# An antibody Fv against an Acidiplasma helix-turn-helix protein

The target was an HTH hxlR-type domain-containing protein from Acidiplasma, possibly just one domain of it. The site spanned a helical face and the neighbouring strands and loop.

Target sequence: MESDKRFQELINQINGKWDLIIVNMLKTGEFHFNELLKNINGITPKALSDSLKKLLAHGIIQKDIKNINPVNIVYKLTEKGNALINPINSLVNWQIQCDKKR

Starting Fv: VH: QVQLVQSGAEVKKPGSSVKVSCKASGGIISDYVISWVRQAPGQGLEWMGWIVNLLGLKNYAQKFQGRVIITADESSNTAYMELNSLKSEDTAVYYCAKPYSPDPENYDTLSGNGLDIWGQGTMVTVSS VL: DIVLTQTPLSLPVSLGDQASISCRSSQSVVASNGETYMHWYLQKPGQSPKLLIYKVSNRLSGVPDRFSGSGSGTDFTLKISRVEAEDLGVYFCSQVGEYLRHTFGAGTKLELK

A model of the two together, with the target as the first chain:
Amino acid sequence: MESDKRFQELINQINGKWDLIIVNMLKTGEFHFNELLKNINGITPKALSDSLKKLLAHGIIQKDIKNINPVNIVYKLTEKGNALINPINSLVNWQIQCDKKR
Amino acid sequence: QVQLVQSGAEVKKPGSSVKVSCKASGGIISDYVISWVRQAPGQGLEWMGWIVNLLGLKNYAQKFQGRVIITADESSNTAYMELNSLKSEDTAVYYCAKPYSPDPENYDTLSGNGLDIWGQGTMVTVSS
Amino acid sequence: DIVLTQTPLSLPVSLGDQASISCRSSQSVVASNGETYMHWYLQKPGQSPKLLIYKVSNRLSGVPDRFSGSGSGTDFTLKISRVEAEDLGVYFCSQVGEYLRHTFGAGTKLELK
């Protein structure tokens, strides 16, 4: 009951098609919008924008302003976002182990 | 190619609010810096603020901070400027505009090019 | 805050004259990337402003080559080599600074003598 509610709350934060892909991309550092757009195959500017807004709202990522004239921004993981990397790796390992048994 | 079409003229009483719309055609409103500029009768141009909805960014001129709300709605391809607590000195033509973009697919840097596409303007009259 | 001072405020001309309009900023308008975001607009009666020149000297497509912009630092000039009837109206200079904040000059009315 309580654990089911907590799991649902977790999933609501990261259940979008692109959400965990973006988090995983950001593990290596900060990225500009166009860098994410270029490196995530098949994502559109709208889909990237929607996912970034969601991840920002849940405190998983943050924006940094690099310059103020002109305005230049990057995205990076927060402490909360960085904590998702090990769970993501565990999910990837689960998938790899399932493929080996084939 | 991009066109910005604004809502019609409004007459308002002091203390009320107005919400002016700016609908894009030939482009996607969320991808642009959309600036709002007003012009009182016989006066010059006054910048109010901007939005880039794709990047989740806004900025307001200090004079309007606390009274202006700039938003965009992707489903209707429309930006909005709402001005609250209207006074007679808010009587003006309100414009939306977007900057010239020689590289329209560069979302990384918001540079300060001039405003090349303007809406037709919306007259807002504040009177008792 | 940056203040843009345009001179003159009114410029009576005859058709065919050369016209020159000055815009001076209260401080440097050179951005951290070395660019100067100083722009010129023409507004005809009953119309929206039209961008003529962006970043000091770059003519927007469709702007006649009789229009030229120049300047650096705090002192900028718009010149019209041969004024035509379609050039009459109010000219505004503008700068874009930190956080894409815009400032406009008060305008220069180009009108027939």
């Amino acid at each position: 009951m309580e654990s089911d509610k907590r799991f649902q709350e977790l999933i609501n934060q990261i259940n979008g098609k692109w959400d965990l892909i973006i988090v995983n991309m950001l593990k290596t550092g900060e990225f500009h919008f166009n860098e994410l757009l270029k490196n995530i195959n098949g994502i559109t500017p709208k889909a990237l924008s929607d996912s970034l807004k969601k991840l920002l709202a849940h405190g998983i990522i943050q924006k940094d302003i690099k310059n103020i004239n002109p305005v230049n921004i990057v995205y990076k993981l927060t402490e909360k976002g960085n904590a998702l990397i090990n769970p993501i790796n565990s999910l990837v390992n689960w998938q790899i182990q399932c493929d080996k048994k084939r | 190619q991009v066109q910005l079409v604004q809502s019609g003229a409004e007459v308002k009483k002091p203390g009320s609010s107005v919400k002016v719309s700016c609908k894009a055609s030939g482009g996607i409103i969320s991808d642009y810096v959309i600036s709002w500029v007003r012009q009182a009768p016989g006066q010059g141009l006054e910048w109010m603020g901007w939005i880039v909805n794709l990047l989740g960014l806004k900025n307001y001129a200090q004079k309007f901070q606390g009274r202006v709300i700039i938003t965009a709605d992707e489903s209707s391809n429309t930006a909005y400027m709402e001005l609250n607590s209207l006074k007679s000195e808010d009587t003006a033509v309100y414009y939306c505009a977007k900057p010239y973009s020689p590289d329209p697919e560069n979302y990384d840097t918001l540079s300060g090019n001039g405003l090349d596409i303007w809406g037709q303007g919306t007259m807002v009259t504040v009177s008792s | 805050d940056i203040v843009l001072t345009q001179t003159p405020l009114s410029l009576p001309v005859s058709l065919g004259d050369q016209a020159s309009i000055s815009c001076r900023s209260s401080q440097s308008v050179v951005a951290s990337n070395g660019e100067t975001y100083m722009h010129w607009y023409l507004q005809k009666p009953g119309q929206s402003p039209k961008l003529l020149i962006y970043k000091v000297s770059n003519r927007l497509s469709g702007v006649p080559d009789r229009f030229s912009g120049s300047g650096s630092g705090t002192d900028f000039t718009l010149k019209i080599s041969r004024v035509e009837a379609e050039d009459l109206g109010v000219y505004f200079c503008s700068q874009v600074g930190e956080y894409l904040r815009h400032t406009f000059g008060a305008g220069t009315k180009l009108e027939l003598k």

All structures and effects on binding described here were inferred by computation, and none was observed experimentally. Residues are numbered sequentially along each chain, without an antibody numbering scheme. Antibody residues are labelled heavy or light, and each design was made from, and compared with, the best so far, called the baseline.

## CDR-H2 and CDR-L3

The first design changed heavy Leu54 to Trp, and predicted affinity was far lower. In CDR-H2, the leucine had nestled against target Phe33, Pro45 and Ser49, with its backbone hydrogen bonded to Ser49. The mutant could not be placed reliably, but an indole was plausibly too bulky for that space.

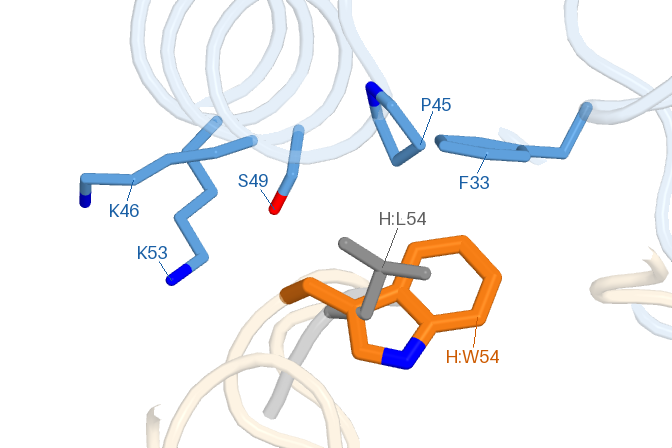
Heavy Leu54 to Trp beside target Phe33, Pro45 and Ser49, with the old side chain gray, the new one orange and target residues blue. Here and below, any dashes link polar atoms that lie close in one sampled model; some don't hold up in repeat predictions, and the text doesn't count them.

Light Glu98 to Val, in CDR-L3, scored below the baseline. The glutamate had rested against target Ile68, and the valine design gave no dependable complex. A hydrophobic neighbour might seem to suit isoleucine, but the shorter, branched side chain may have lacked the reach.

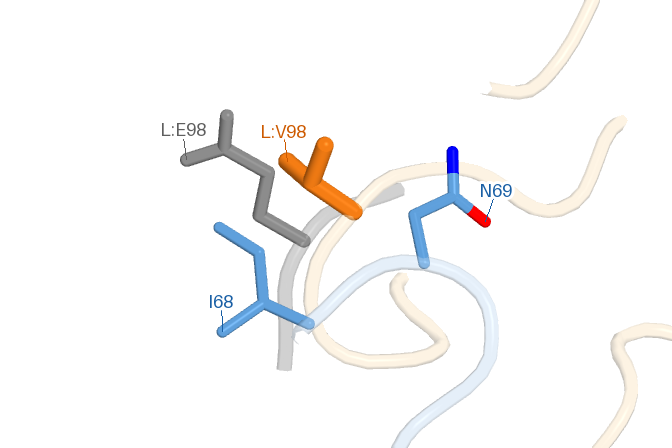
Light Glu98 to Val, with target Ile68 and Asn69.

Heavy Leu54 to Ser was predicted to be strongly deleterious. Its binding mode was uncertain, though a small polar side chain would offer little to target Phe33 and Pro45. Taken with the tryptophan result, this suggested a need for a hydrophobe of about leucine's size.

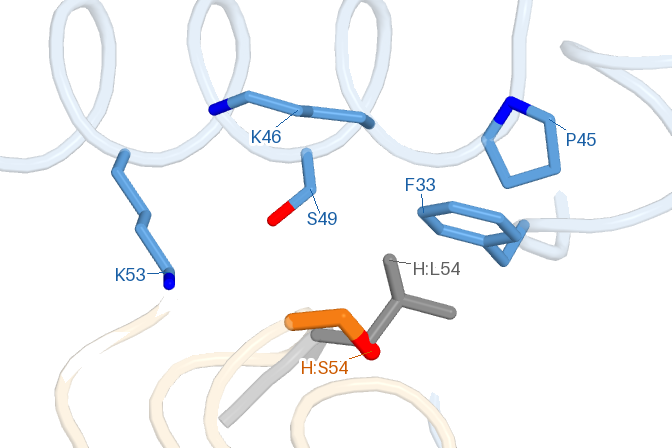
Heavy Leu54 to Ser, laid onto the baseline pose near target Phe33, Pro45 and Ser49.

Combining heavy Thr109 to Phe with light Glu98 to Asn lowered predicted affinity. The CDR-H3 threonine had lain against target Pro70 and the glutamate against target Ile68, and the new arrangement was unresolved. Neither mutation could be blamed alone, although asparagine, like valine, shortened light residue 98 and removed its charge.

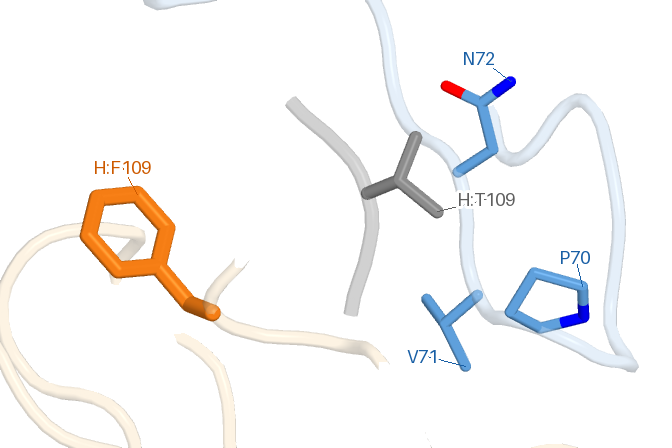
Heavy Thr109 to Phe, laid onto the baseline pose by target Pro70, Val71 and Asn72.

## CDR-L1 and the heavy loops around target Phe33

Light Ala31 to Asn was predicted to be deleterious. This CDR-L1 alanine had sat against target Asn69. With no trustworthy model of the mutant complex, one could only infer that a larger, polar group fitted poorly where a methyl had sufficed.

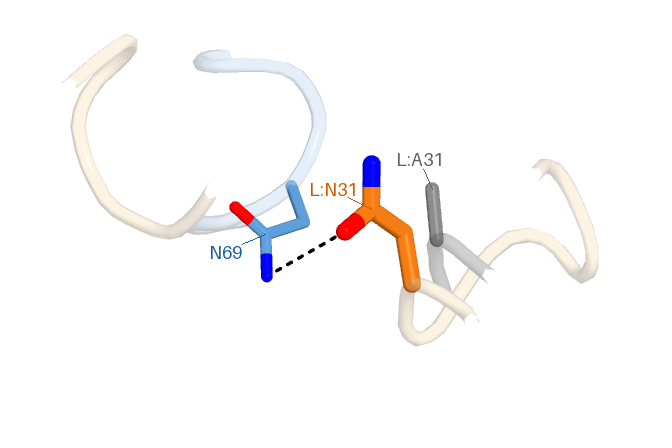
Light Ala31 to Asn, next to target Asn69.

Changing heavy Leu55 to Asn also gave lower predicted affinity. The leucine had leaned on target Phe33 while its backbone bonded to target Lys63. The mutant's placement was ambiguous, but an amide of similar size would probably cover the aromatic ring less well.

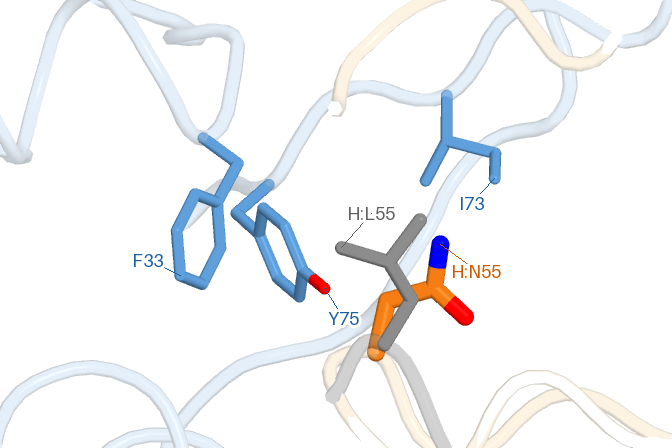
Heavy Leu55 to Asn, with target Phe33, Ile73 and Tyr75.

The design with heavy Asp108 to Leu scored below the baseline. The CDR-H3 aspartate had touched target His32 and Asn34 and hydrogen bonded to the backbone of target Phe33 and Asn34. No convincing complex emerged with leucine, whose side chain cannot accept hydrogen bonds and would likely leave those backbone amides unsatisfied.

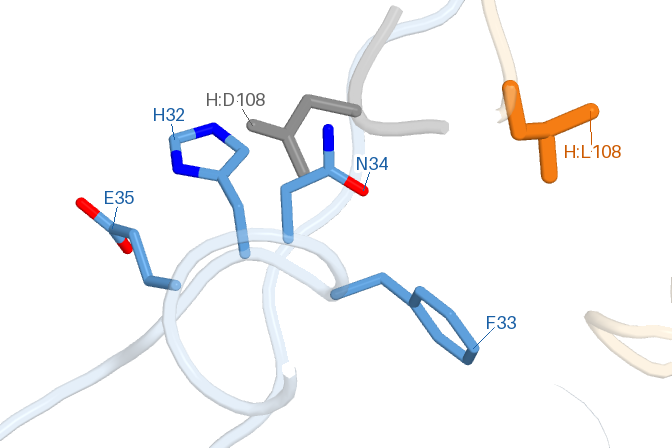
Heavy Asp108 to Leu, laid onto the baseline pose along target His32 to Glu35.

Heavy Tyr107 to Phe together with heavy Thr109 to Phe was predicted to be neutral, so the baseline stayed. The tyrosine had contacted target Phe33, Asn34 and Leu37. Its replacement kept a backbone hydrogen bond to target Asn34 but lay against Leu37 and Pro45, while heavy Phe109 left target Pro70 and only grazed Phe33.

Nearby, heavy Asn106 gained a hydrogen bond to target Asn34 as heavy Glu105 lost one, and light Leu100 reached target Val71. In CDR-H2, heavy Gly56 lost its bond to target Lys63 and heavy Leu57 left target Ile73. Gains and losses apparently cancelled.

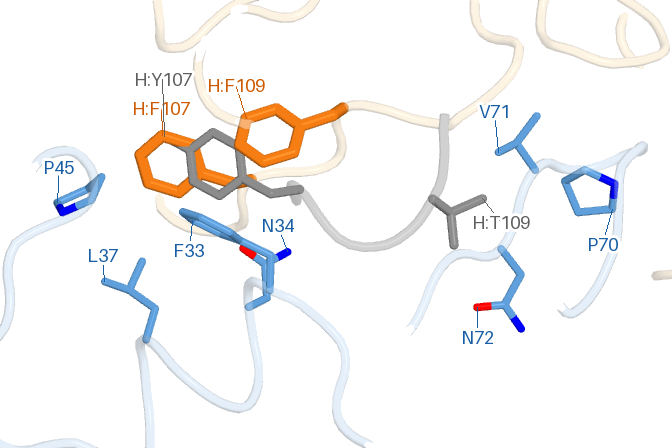
Heavy Tyr107 to Phe and heavy Thr109 to Phe, with target Phe33, Asn34, Leu37, Pro45 and Pro70.

## The target's strands and connecting loop

Pairing heavy Leu57 to Arg with light Ser32 to Thr scored far below the baseline. The leucine had lain across target Lys63 and Ile73, and the serine had bonded to the backbone of target Asn69 through both its main chain and its hydroxyl. The double mutant found no well-defined position. Arginine beside a lysine could be repulsive, but the two effects were not separated.

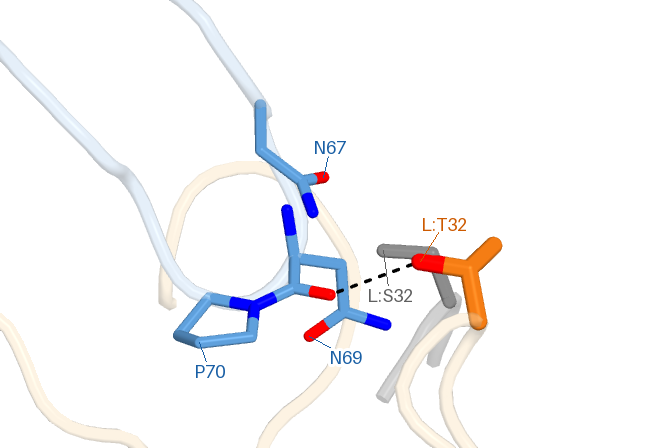
Light Ser32 to Thr, with target Asn67, Asn69 and Pro70.

Light Ser32 to Tyr left predicted affinity about unchanged and was not kept. The serine's bonds to target Asn69 gave way to ring contact with target Asn67, and heavy Tyr107 lost its backbone bond to target Asn34. However, light Tyr37 now touched target Asn69 and the light Gly97 backbone bonded to it, which may have compensated.

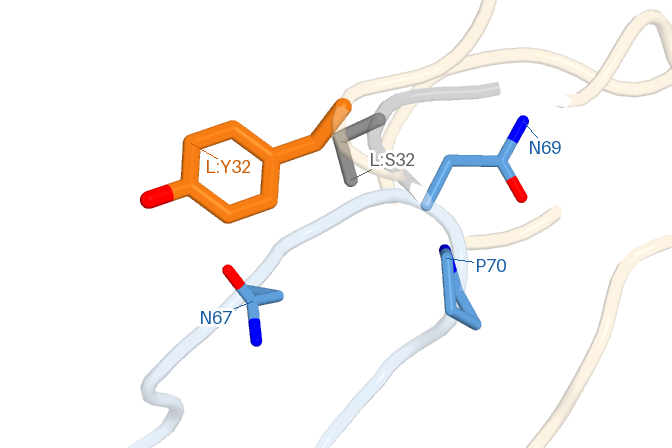
Light Ser32 to Tyr, with target Asn67, Asn69 and Pro70.

## CDR-H3 and CDR-L3

With heavy Tyr107 to Arg, predicted affinity was higher, and this design became the baseline. Arginine stayed against target Phe33 and Asn34, gave up Leu37, and bonded to Asn34 through its side chain instead of its backbone. Its long stem and flat guanidinium may have suited this mixed aromatic and polar patch. Elsewhere, heavy Asn53 gained a side-chain bond to target Lys53, and the heavy Leu55 backbone switched from target Lys63 to Tyr75.

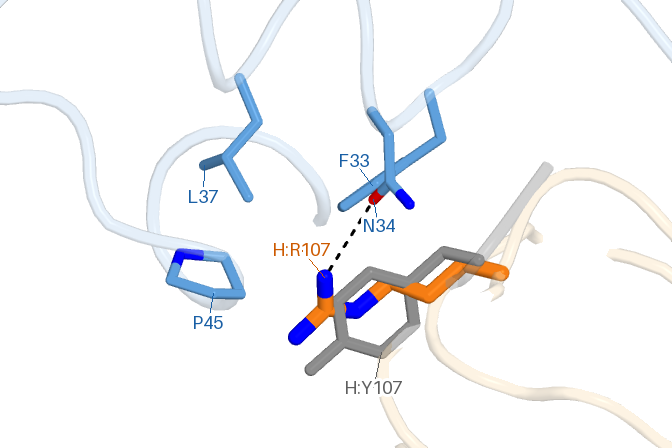
Heavy Tyr107 to Arg, among target Phe33, Asn34, Leu37 and Pro45.

Heavy Pro99 to Leu with heavy Arg107 to Phe was predicted to be beneficial, and both were carried forward. Phenylalanine remained against target Phe33 and Asn34 without the hydrogen bond. Heavy Leu55 regained its bond to target Lys63, and heavy Asn53 lost its new one. Neither proline nor leucine at heavy 99 steadily touched the target, so any effect there was presumably on CDR-H3 shape. The contacts did not explain the gain, and neither mutation could claim it alone.

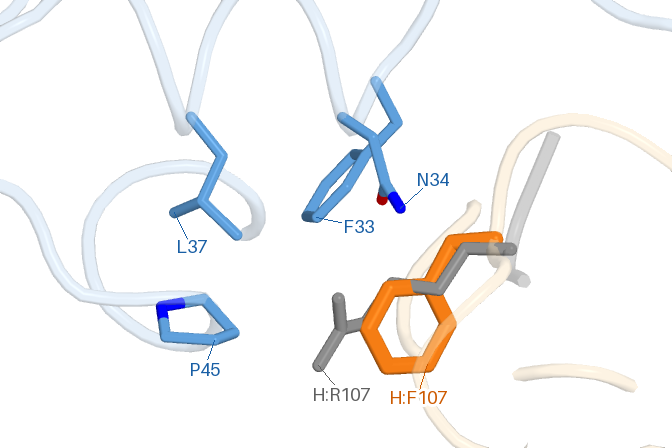
Heavy Arg107 to Phe, among target Phe33, Asn34, Leu37 and Pro45.

Predicted affinity was far lower for heavy Phe107 to Glu combined with light Tyr99 to Arg. The phenylalanine had covered target Phe33 and Asn34, while the CDR-L3 tyrosine had contacted target Ile65 and Ile68 and paired its backbone with Ile68. The resulting complex was too uncertain to read. Both mutations put charges against hydrophobic side chains, though the earlier arginine at heavy 107 argued against charge there being harmful in itself.

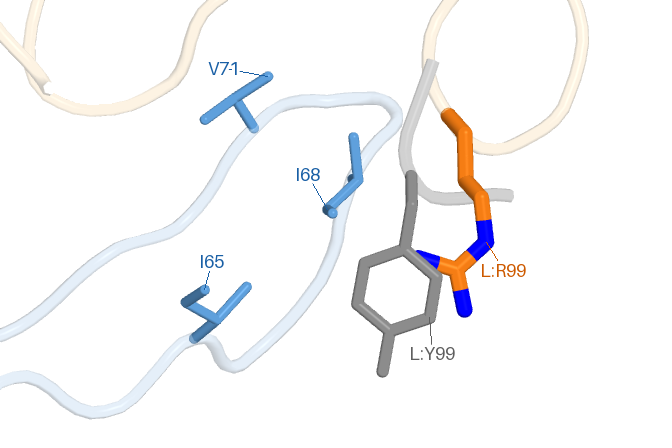
Light Tyr99 to Arg, with target Ile65, Ile68 and Val71.

## CDR-H2 and CDR-H1

Heavy Gly56 to Ser scored level with the baseline and was not retained. Both residues hydrogen bonded to target Lys63 through the backbone, so the added hydroxyl apparently fitted without contributing.

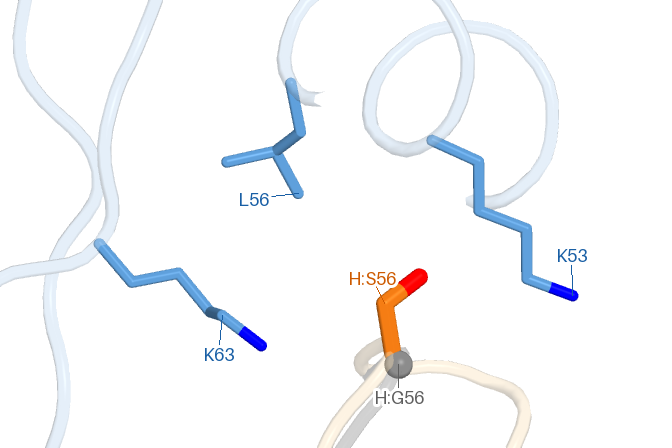
Heavy Gly56 to Ser, near target Lys53, Leu56 and Lys63.

Heavy Asp31 to Arg raised predicted affinity and was kept. The CDR-H1 aspartate had made no lasting contact, whereas arginine reached target Pro45. No salt bridge appeared, so its length may have mattered more than its charge.

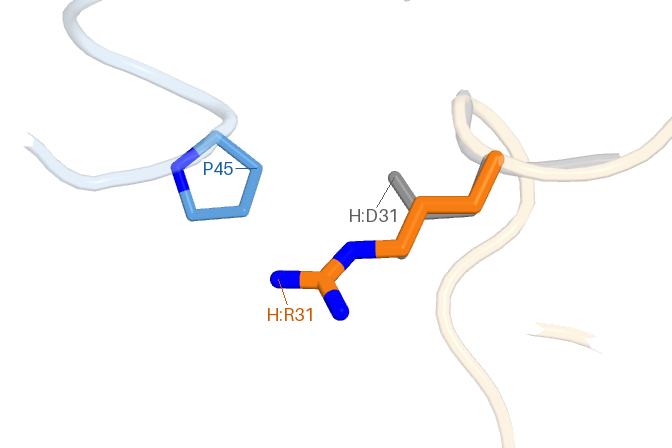
Heavy Asp31 to Arg, beside target Pro45.

## The whole interface

This last design was the best, scoring far above the start. It carried heavy Asp31 to Arg, Pro99 to Leu and Tyr107 to Phe with an unchanged light chain, and its interface was modelled with confidence.

Final Fv: VH: QVQLVQSGAEVKKPGSSVKVSCKASGGIISRYVISWVRQAPGQGLEWMGWIVNLLGLKNYAQKFQGRVIITADESSNTAYMELNSLKSEDTAVYYCAKLYSPDPENFDTLSGNGLDIWGQGTMVTVSS VL: DIVLTQTPLSLPVSLGDQASISCRSSQSVVASNGETYMHWYLQKPGQSPKLLIYKVSNRLSGVPDRFSGSGSGTDFTLKISRVEAEDLGVYFCSQVGEYLRHTFGAGTKLELK

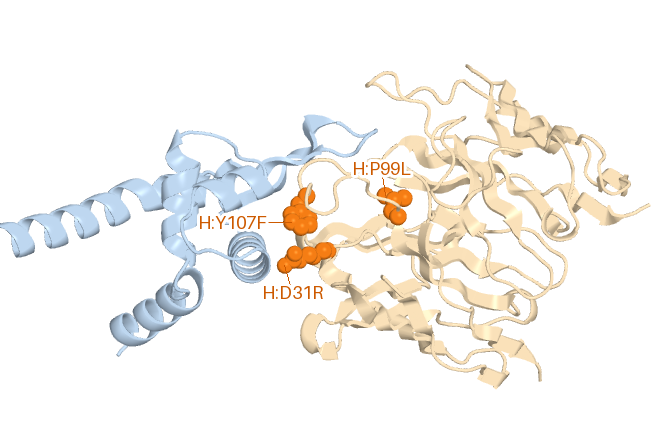
The final complex, with the target pale blue, the Fv pale orange and side chains that differ from the start as orange spheres.

The predictions favored surrounding target Phe33 with leucines at heavy 54 and 55 and a large side chain at heavy 107, either arginine or, alongside heavy Leu99, phenylalanine. They also favored aspartate at heavy 108 to bond the target backbone, and arginine at heavy 31 to reach target Pro45. Heavy Leu57 covered target Ile73, and an untested salt bridge joined heavy framework Glu74 to target Lys46.

The target's loop was held by backbone bonds from heavy Leu110, light Ser32 and light Tyr99, with alanine preferred at light 31 and glutamate at light 98. Serine at heavy 56 and tyrosine at light 32 were tolerated without gain. The predictions argued against much larger or smaller residues at heavy 54, a polar amide at heavy 55 or light 31, a hydrophobe at heavy 108 and a shortened light 98. On the weaker evidence of paired mutations, they also discouraged glutamate at heavy 107 and arginine at heavy 57 or light 99.